# Designing a minibinder against a transcriptional repressor

The binder covered a mixed surface on this transcriptional repressor: a helical face with basic and aromatic side chains, proline-containing loops, and a short strand beside several cysteines. The first of the binder's two helices ran across the loops and strand, while the second lay against the helical face.

Target: MPHKTQQRSSILEVMEELGRPVTPSELLKHASVKSPGLGLATVYRALKQLVKTGKSRKIEISGVPPHYEVFHKNDHHHFFVCEECLTMSVLDGCIGNFNKILPAGCRIKSHEVVIYGECKDCVN

Starting binder: NEERREERREREVNRIIEMLMQEDYDEMQDELSEEFGKLYEANGGEWSEELEEAYDEAFDEAFDKMQKKLEALKEELLQ

In silico complex, binder last:
């Protein structure tokens, strides 16, 4: 059986390959291809540790199951959420210049944007 | 029409179960951390191999119980 550190590295690698936020159930589905017999308990255990060590972050948006993604410093994260299938996608960080709508004399320190809609597969 | 309604219902049930699973997992982790924190202190502040093995067993048992409960709920909701 793989070592716990090796299992965490494999799970992180799958998250990198997916390139988008995922739920634990989604992650298990994809990771099982490389690691047959991988259990949901192992995925949850790995994600807890990956978040604790700063290698992943948990994304909590109201009404949406928590998702997890690989954490990279200096990443700007804007998300699209499909309300039909709950798929979460990362939007291009060049969405716009928020300075134009800022009150005079204010400075941006951070921002998060969540856009809700229907993804390509769910639009009829 | 009926297939689209069933697909939407299945997606909604899956959303609910995923949310409940993650909520129950957080609660389970809090309970285990509290229990084994006490055992750790009673063991003189030492995380022995025996204590780690007991934790792993407790974790696997609690997770399995939680997962079976939510799988049963999912089946009920899809009826």
């Amino acid at each position: 059986m793989p070592h716990k550190t090796q299992q965490r590295s494999s799970i992180l690698e799958v998250m990198e390959e997916l390139g988008r936020p995922v739920t634990p159930s989604e992650l298990l589905k994809h990771a099982s291809v490389k690691s047959p017999g991988l259990g949901l308990a192992t995925v949850y255990r790995a994600l807890k540790q990956l978040v604790k060590t700063g290698k992943s972050r948990k994304i909590e948006i109201s009404g949406v199951p928590p998702h997890y993604e690989v954490f990279h410093k200096n990443d700007h994260h804007h998300f699209f959420v499909c309300e039909e299938c709950l798929t979460m996608s990362v939007l291009d960080g060049c969405i716009g210049n928020f300075n134009k709508i800022l009150p005079a004399g204010c400075r941006i320190k951070s921002h998060e944007v969540v856009i809700y809609g229907e993804c390509k597969d769910c639009v009829n | 029409n009926e297939e689209r309604r069933e697909e939407r219902r299945e997606r909604e049930v899956n959303r609910i179960i995923e949310m409940l699973m993650q909520e129950d997992y957080d609660e389970m982790q809090d309970e285990l951390s509290e229990e084994f924190g006490k055992l750790y202190e009673a063991n003189g502040g030492e995380w022995s191999e025996e204590l780690e093995e007991a934790y792993d067993e407790a974790f696997d048992e609690a997770f399995d119980k939680m997962q079976k409960k939510l799988e049963a709920l999912k089946e009920e909701l899809l009826q």

Every structure and binding outcome here was computed, and nothing was measured. Substitutions always refer to the binder, and each variant was compared with the parent sequence, the best design up to that point.

## 1. F59Y

F59, in the second helix, rested against target R45. With F59Y, the binder was expected to bind more tightly, and this became the parent sequence. The tyrosine touched target A41 and R45 and hydrogen-bonded to their backbone, so its hydroxyl probably added a polar anchor while preserving the ring contact.

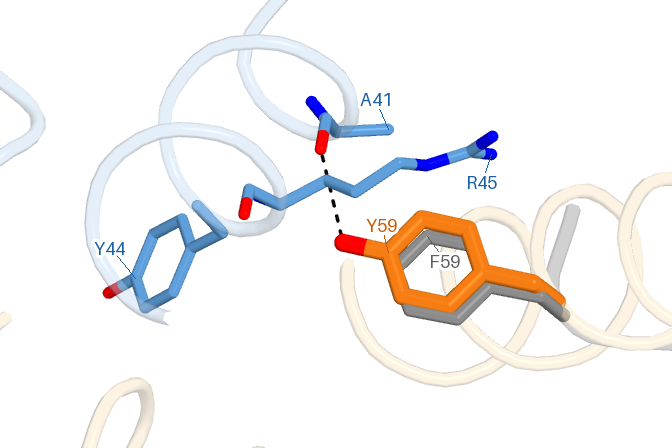
F59Y beside target A41, Y44 and R45, with the old side chain gray, the new one orange and target residues blue. These views use one predicted model apiece and draw its polar contacts as dashes; the text goes by what most predictions agree on, which may be fewer bonds.

## 2. D60F

Neighboring D60 formed a salt bridge with target R45. D60F left the binder an equally good one in the predictions and was not kept. The ring reached target A41, perhaps compensating for the lost charge pair.

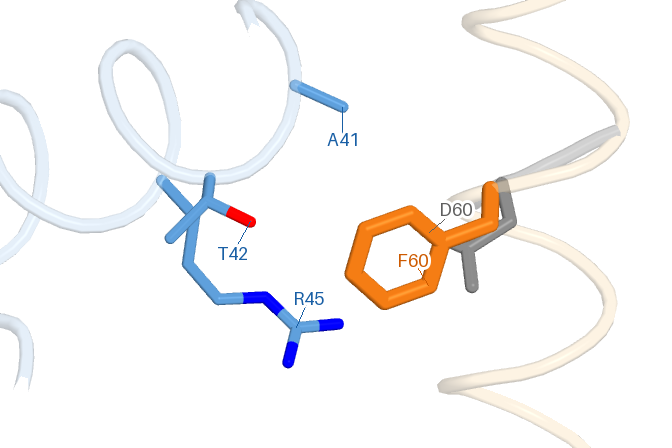
D60F with target A41, T42 and R45.

## 3. R15N

R15, in the first helix, lay against target P65 and L86. Under R15N, predicted binding was better, and the substitution was carried forward. Asparagine kept those contacts and hydrogen-bonded to the backbone of target C85 and L86. The short amide apparently suited this exposed backbone, even though binder R11 lost its salt bridge to target E84.

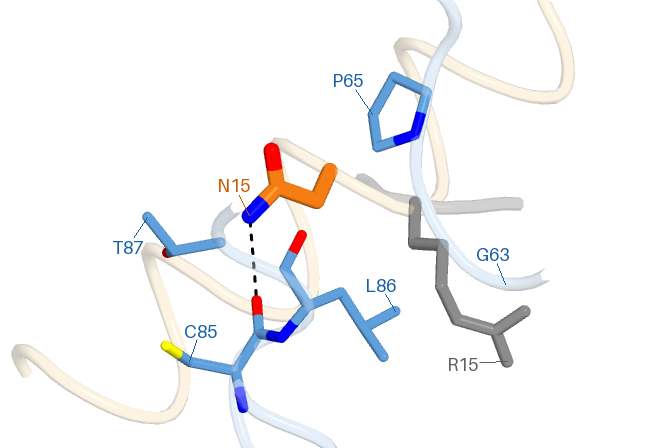
R15N near target P65, C85, L86 and T87.

## 4. M21R

M21, in the first helix, touched target Y44. With M21R, the binder was expected to bind far less tightly, so the parent sequence stood. No reliable bound arrangement emerged, leaving no contacts to explain the drop.

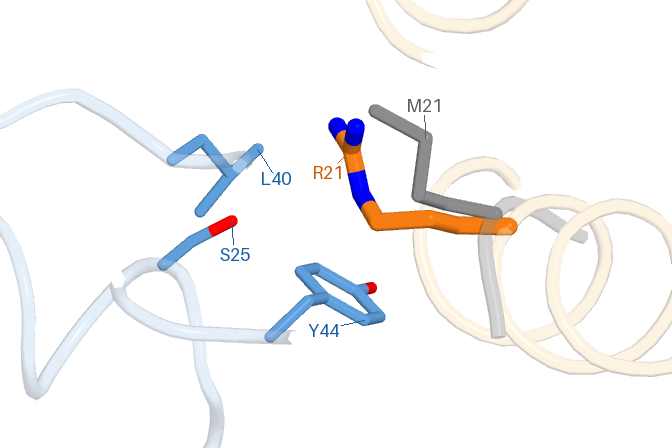
M21R overlaid on the earlier design's pose, with target S25, L40 and Y44.

## 5. E12L and M21R

E12, in the first helix, touched target C85, and M21 touched target Y44. The pair left the binder a stronger one by prediction, and both entered the parent sequence. L12 contacted target C85 and L86, while R21 lay along target L40 and Y44 and hydrogen-bonded to S25.

Only E12L separated this from variant 4, so it made the difference when arginine was present. Leucine plausibly suited the nonpolar patch better than a carboxylate near target E84.

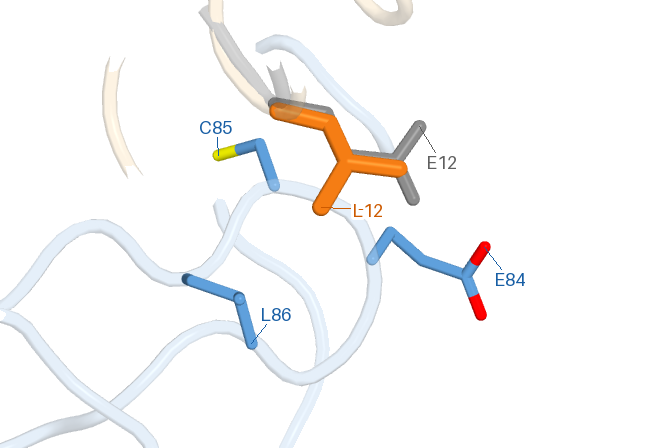
E12L beside target E84, C85 and L86.

## 6. R4L

R4, near the binder's N-terminus, only grazed target D121. Under R4L, predicted binding was essentially unaffected, and the substitution was dropped. Leucine found no lasting contact, consistent with a position outside the main interface.

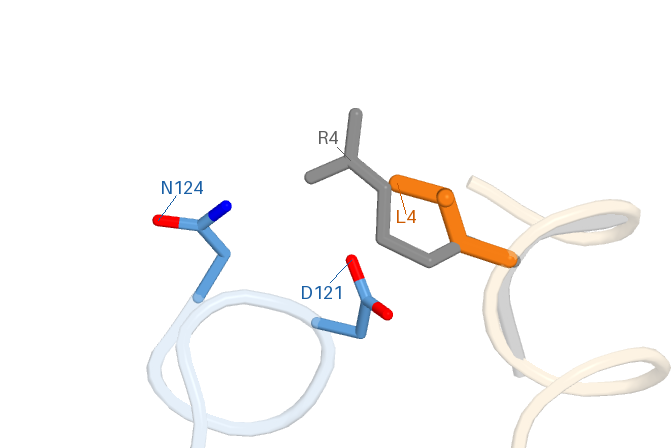
R4L with target D121 and N124.

## 7. N15R and Y25F

In the parent sequence, N15 touched target P65 and L86 and hydrogen-bonded to the C85 backbone and to T87. Y25, further along the first helix, leaned on target Y44. With both substitutions, the binder was expected to bind less tightly, and neither was kept. F25 touched target Y44 and K48, while R15 lacked asparagine's hydrogen bonds. That loss was a likely cause, though this pair could not separate the effects.

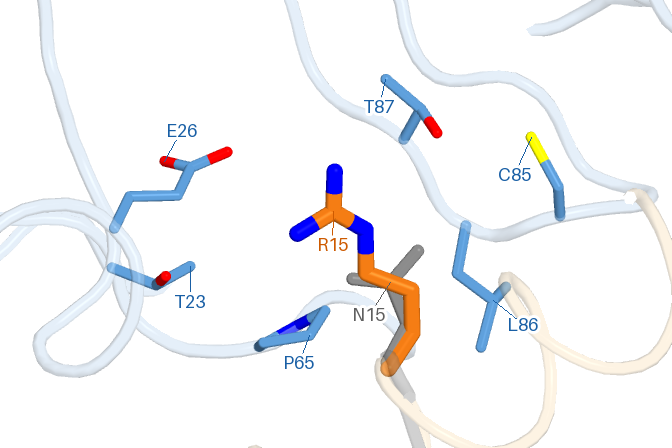
N15R near target E26, P65, C85, L86 and T87.

## 8. D56G

D56, in the second helix, paired with target K4. D56G left the binder about as good in the model and was not adopted. Glycine merely brushed target R45. The salt bridge seemed dispensable, possibly because binder E52 also paired with K4 in the parent sequence.

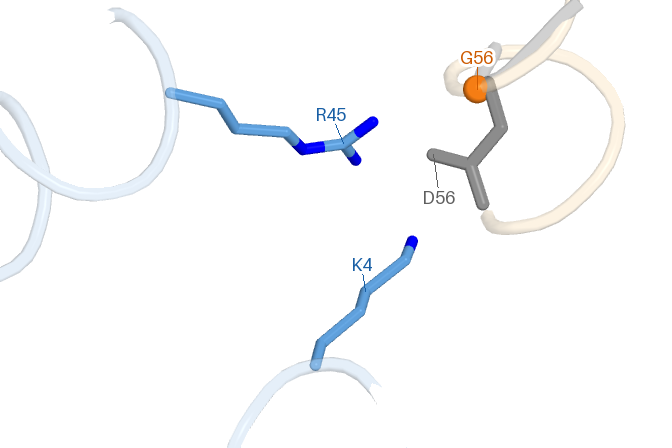
D56G with target K4 and R45.

## 9. R21M and S33A

R21 contacted target S25, L40 and Y44, whereas S33, also in the first helix, had no persistent contact. Under these substitutions, predicted binding was about the same, so the parent sequence stayed. M21 touched only target Y44, A33 remained out of contact, and binder Q22 shifted toward target P24 and Y44. Arginine at 21 therefore looked unnecessary with L12 present.

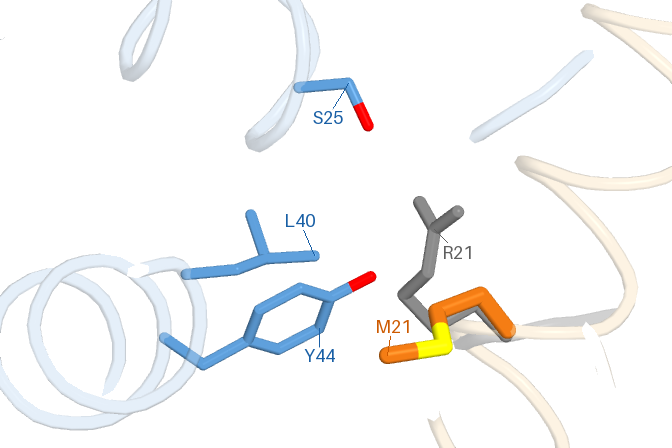
R21M beside target S25, L40 and Y44.

## 10. N15R and Q22D

N15 held its hydrogen bonds to target C85 and T87. Q22, in the first helix, touched target K58 and P66 and hydrogen-bonded to Y68. With this pair, the binder was expected to bind less tightly, and both were discarded. R15 gained a salt bridge to target E26, and D22 gained one to K58. These apparently failed to offset the losses, which included asparagine's hydrogen bonds and the pairing of binder D60 with target R45.

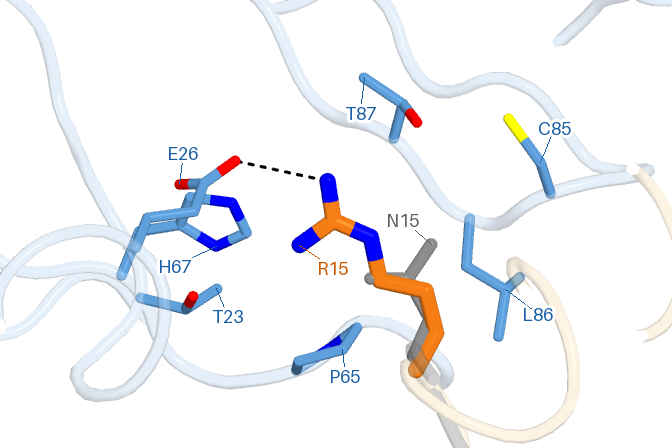
N15R among target E26, P65, H67, C85, L86 and T87.

## 11. L12F

L12 sat against target C85 and L86. L12F left the binder an equally good one by prediction, and leucine was retained. Phenylalanine covered the same residues, suggesting that nonpolar character mattered more here than size.

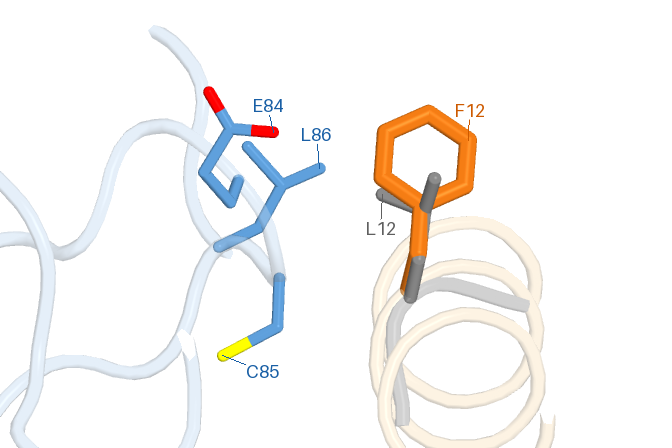
L12F beside target E84, C85 and L86.

## 12. Q22D

Q22 contacted target K58, P66 and Y68. Under Q22D alone, modelled binding was essentially unaffected, and glutamine stayed. Aspartate paired with target K58 but lost the Y68 hydrogen bond and approached the like-charged target E60, effects that may have cancelled. This pointed toward N15R as the liability in variant 10.

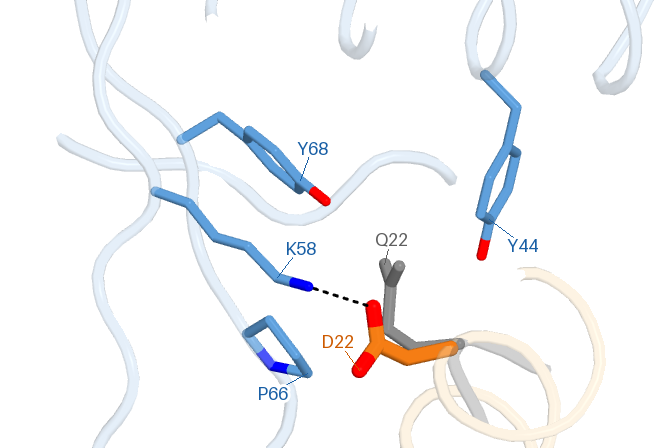
Q22D with target Y44, K58, P66 and Y68.

## 13. R11K

R11, in the first helix, touched target C85. With R11K, the binder was expected to bind about as tightly, so the parent sequence stood. Lysine kept that contact and added a salt bridge to target D121, perhaps too solvent-exposed to contribute much.

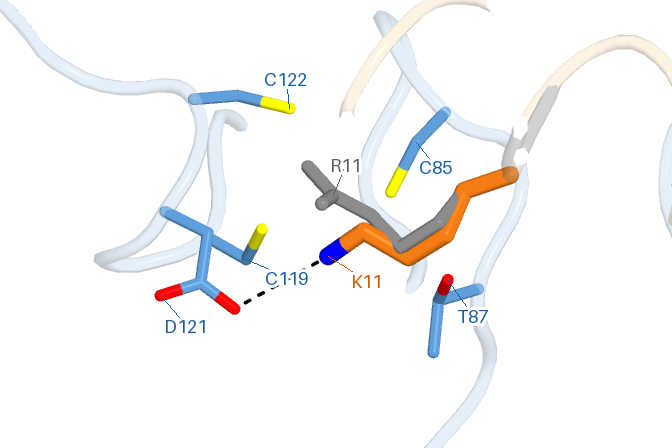
R11K near target C85, C119, D121 and C122.

## 14. R21M and Q22E

R21 reached target S25, L40 and Y44, and Q22 reached target K58, P66 and Y68. The pair left the binder's predicted strength about level and was not kept. E22 formed salt bridges with target K48 and K58 and preserved the Y68 hydrogen bond. However, M21 touched only target Y44, and binder D60 lost target R45, so gains and losses may have balanced.

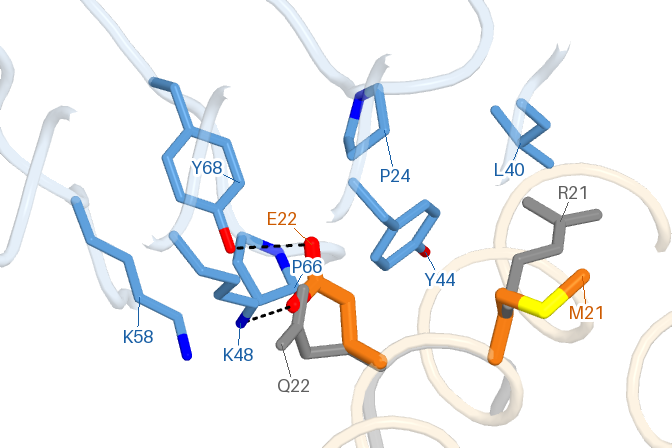
Q22E and R21M with target L40, Y44, K48, K58, P66 and Y68.

## 15. N15F and D60T

N15 hydrogen-bonded to target C85 and T87, and D60 paired with target R45. Under N15F and D60T, predicted binding was worse, and neither was adopted. F15 touched target P65 and L86 without hydrogen bonding, and T60 made no lasting contact. Position 60 had tolerated phenylalanine earlier, making position 15 the likelier cause, though neither substitution was isolated.

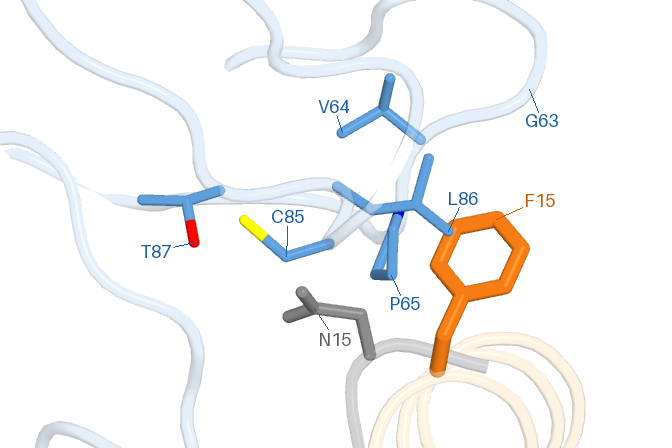
N15F near target P65, C85, L86 and T87.

## 16. N15R

N15 lay against target P65 and L86, hydrogen-bonded to C85 and T87. With N15R alone, the binder was expected to bind less tightly, and asparagine stayed. Arginine touched target P65, L86 and T87 and paired with E26, but the salt bridge seemed a poor replacement for the amide's hydrogen bonds. This substitution could by itself account for the direction of variants 7 and 10.

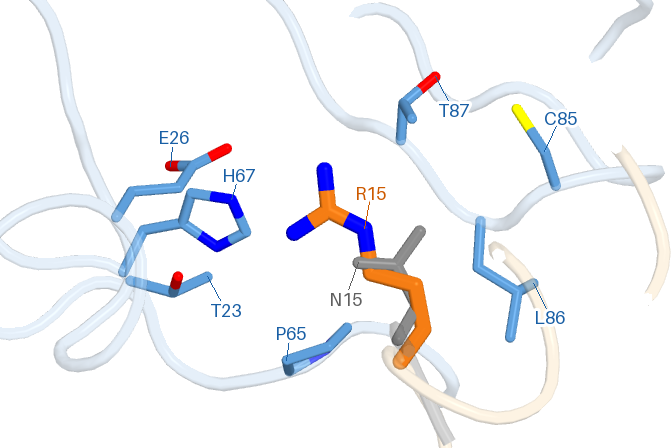
N15R with target E26, P65, C85, L86 and T87.

## 17. N15L

N15 again began with both its nonpolar contacts and its hydrogen bonds to target C85 and T87. N15L left the binder a weaker one in the predictions and was rejected. Leucine still touched target P65 and L86, but its side chain could not hydrogen-bond, and binder R8 and R11 lost contact with target C122 and C85, respectively. Since leucine is close to asparagine in size, the amide chemistry was probably what mattered.

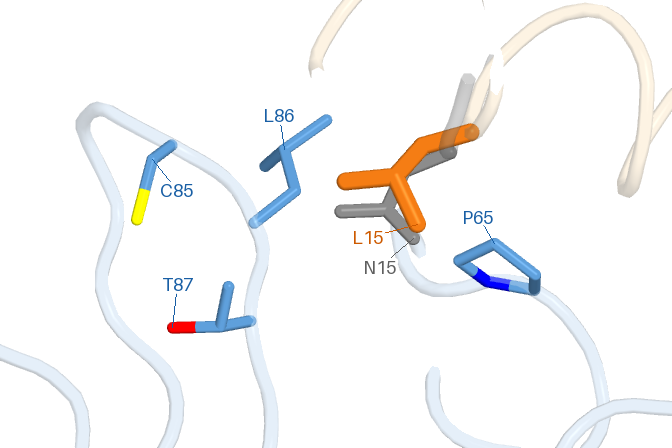
N15L beside target P65, C85, L86 and T87.

## What this target wants from a binder

The best design was variant 5, carrying E12L, R15N, M21R and F59Y. It was predicted to bind far better than the starting binder, with a confidently modelled interface.

Final binder: NEERREERRERLVNNIIEMLRQEDYDEMQDELSEEFGKLYEANGGEWSEELEEAYDEAYDEAFDKMQKKLEALKEELLQ

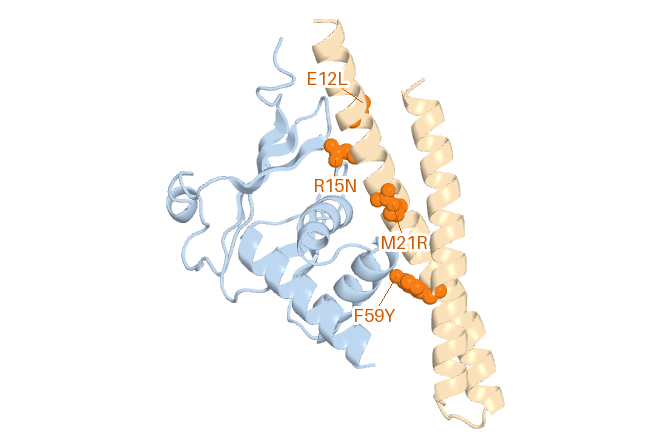
The final complex, with the target pale blue, the binder pale orange and side chains that differ from the start as orange spheres.

The predictions favored asparagine at binder position 15, hydrogen-bonding to the target C85 backbone and T87. They also favored leucine or phenylalanine at 12, covering target C85 and L86, and tyrosine at 59, reaching the backbone of target A41 and R45.

Binder E18 hydrogen-bonded to target S25, M19 covered the target's G63–P65 loop, and F63 sat against target L40, A41 and Y44. These were never varied, so their importance remained untested. Binder position 22 accepted glutamine or an acidic residue, while 4, 11, 56 and 60 each tolerated a replacement.

The predictions argued against arginine or a nonpolar residue at 15, and against arginine at 21 while 12 was still glutamate. Extra salt bridges brought no clear predicted gain. The favored side chains covered nonpolar patches or placed hydrogen bonds on the target's exposed backbone.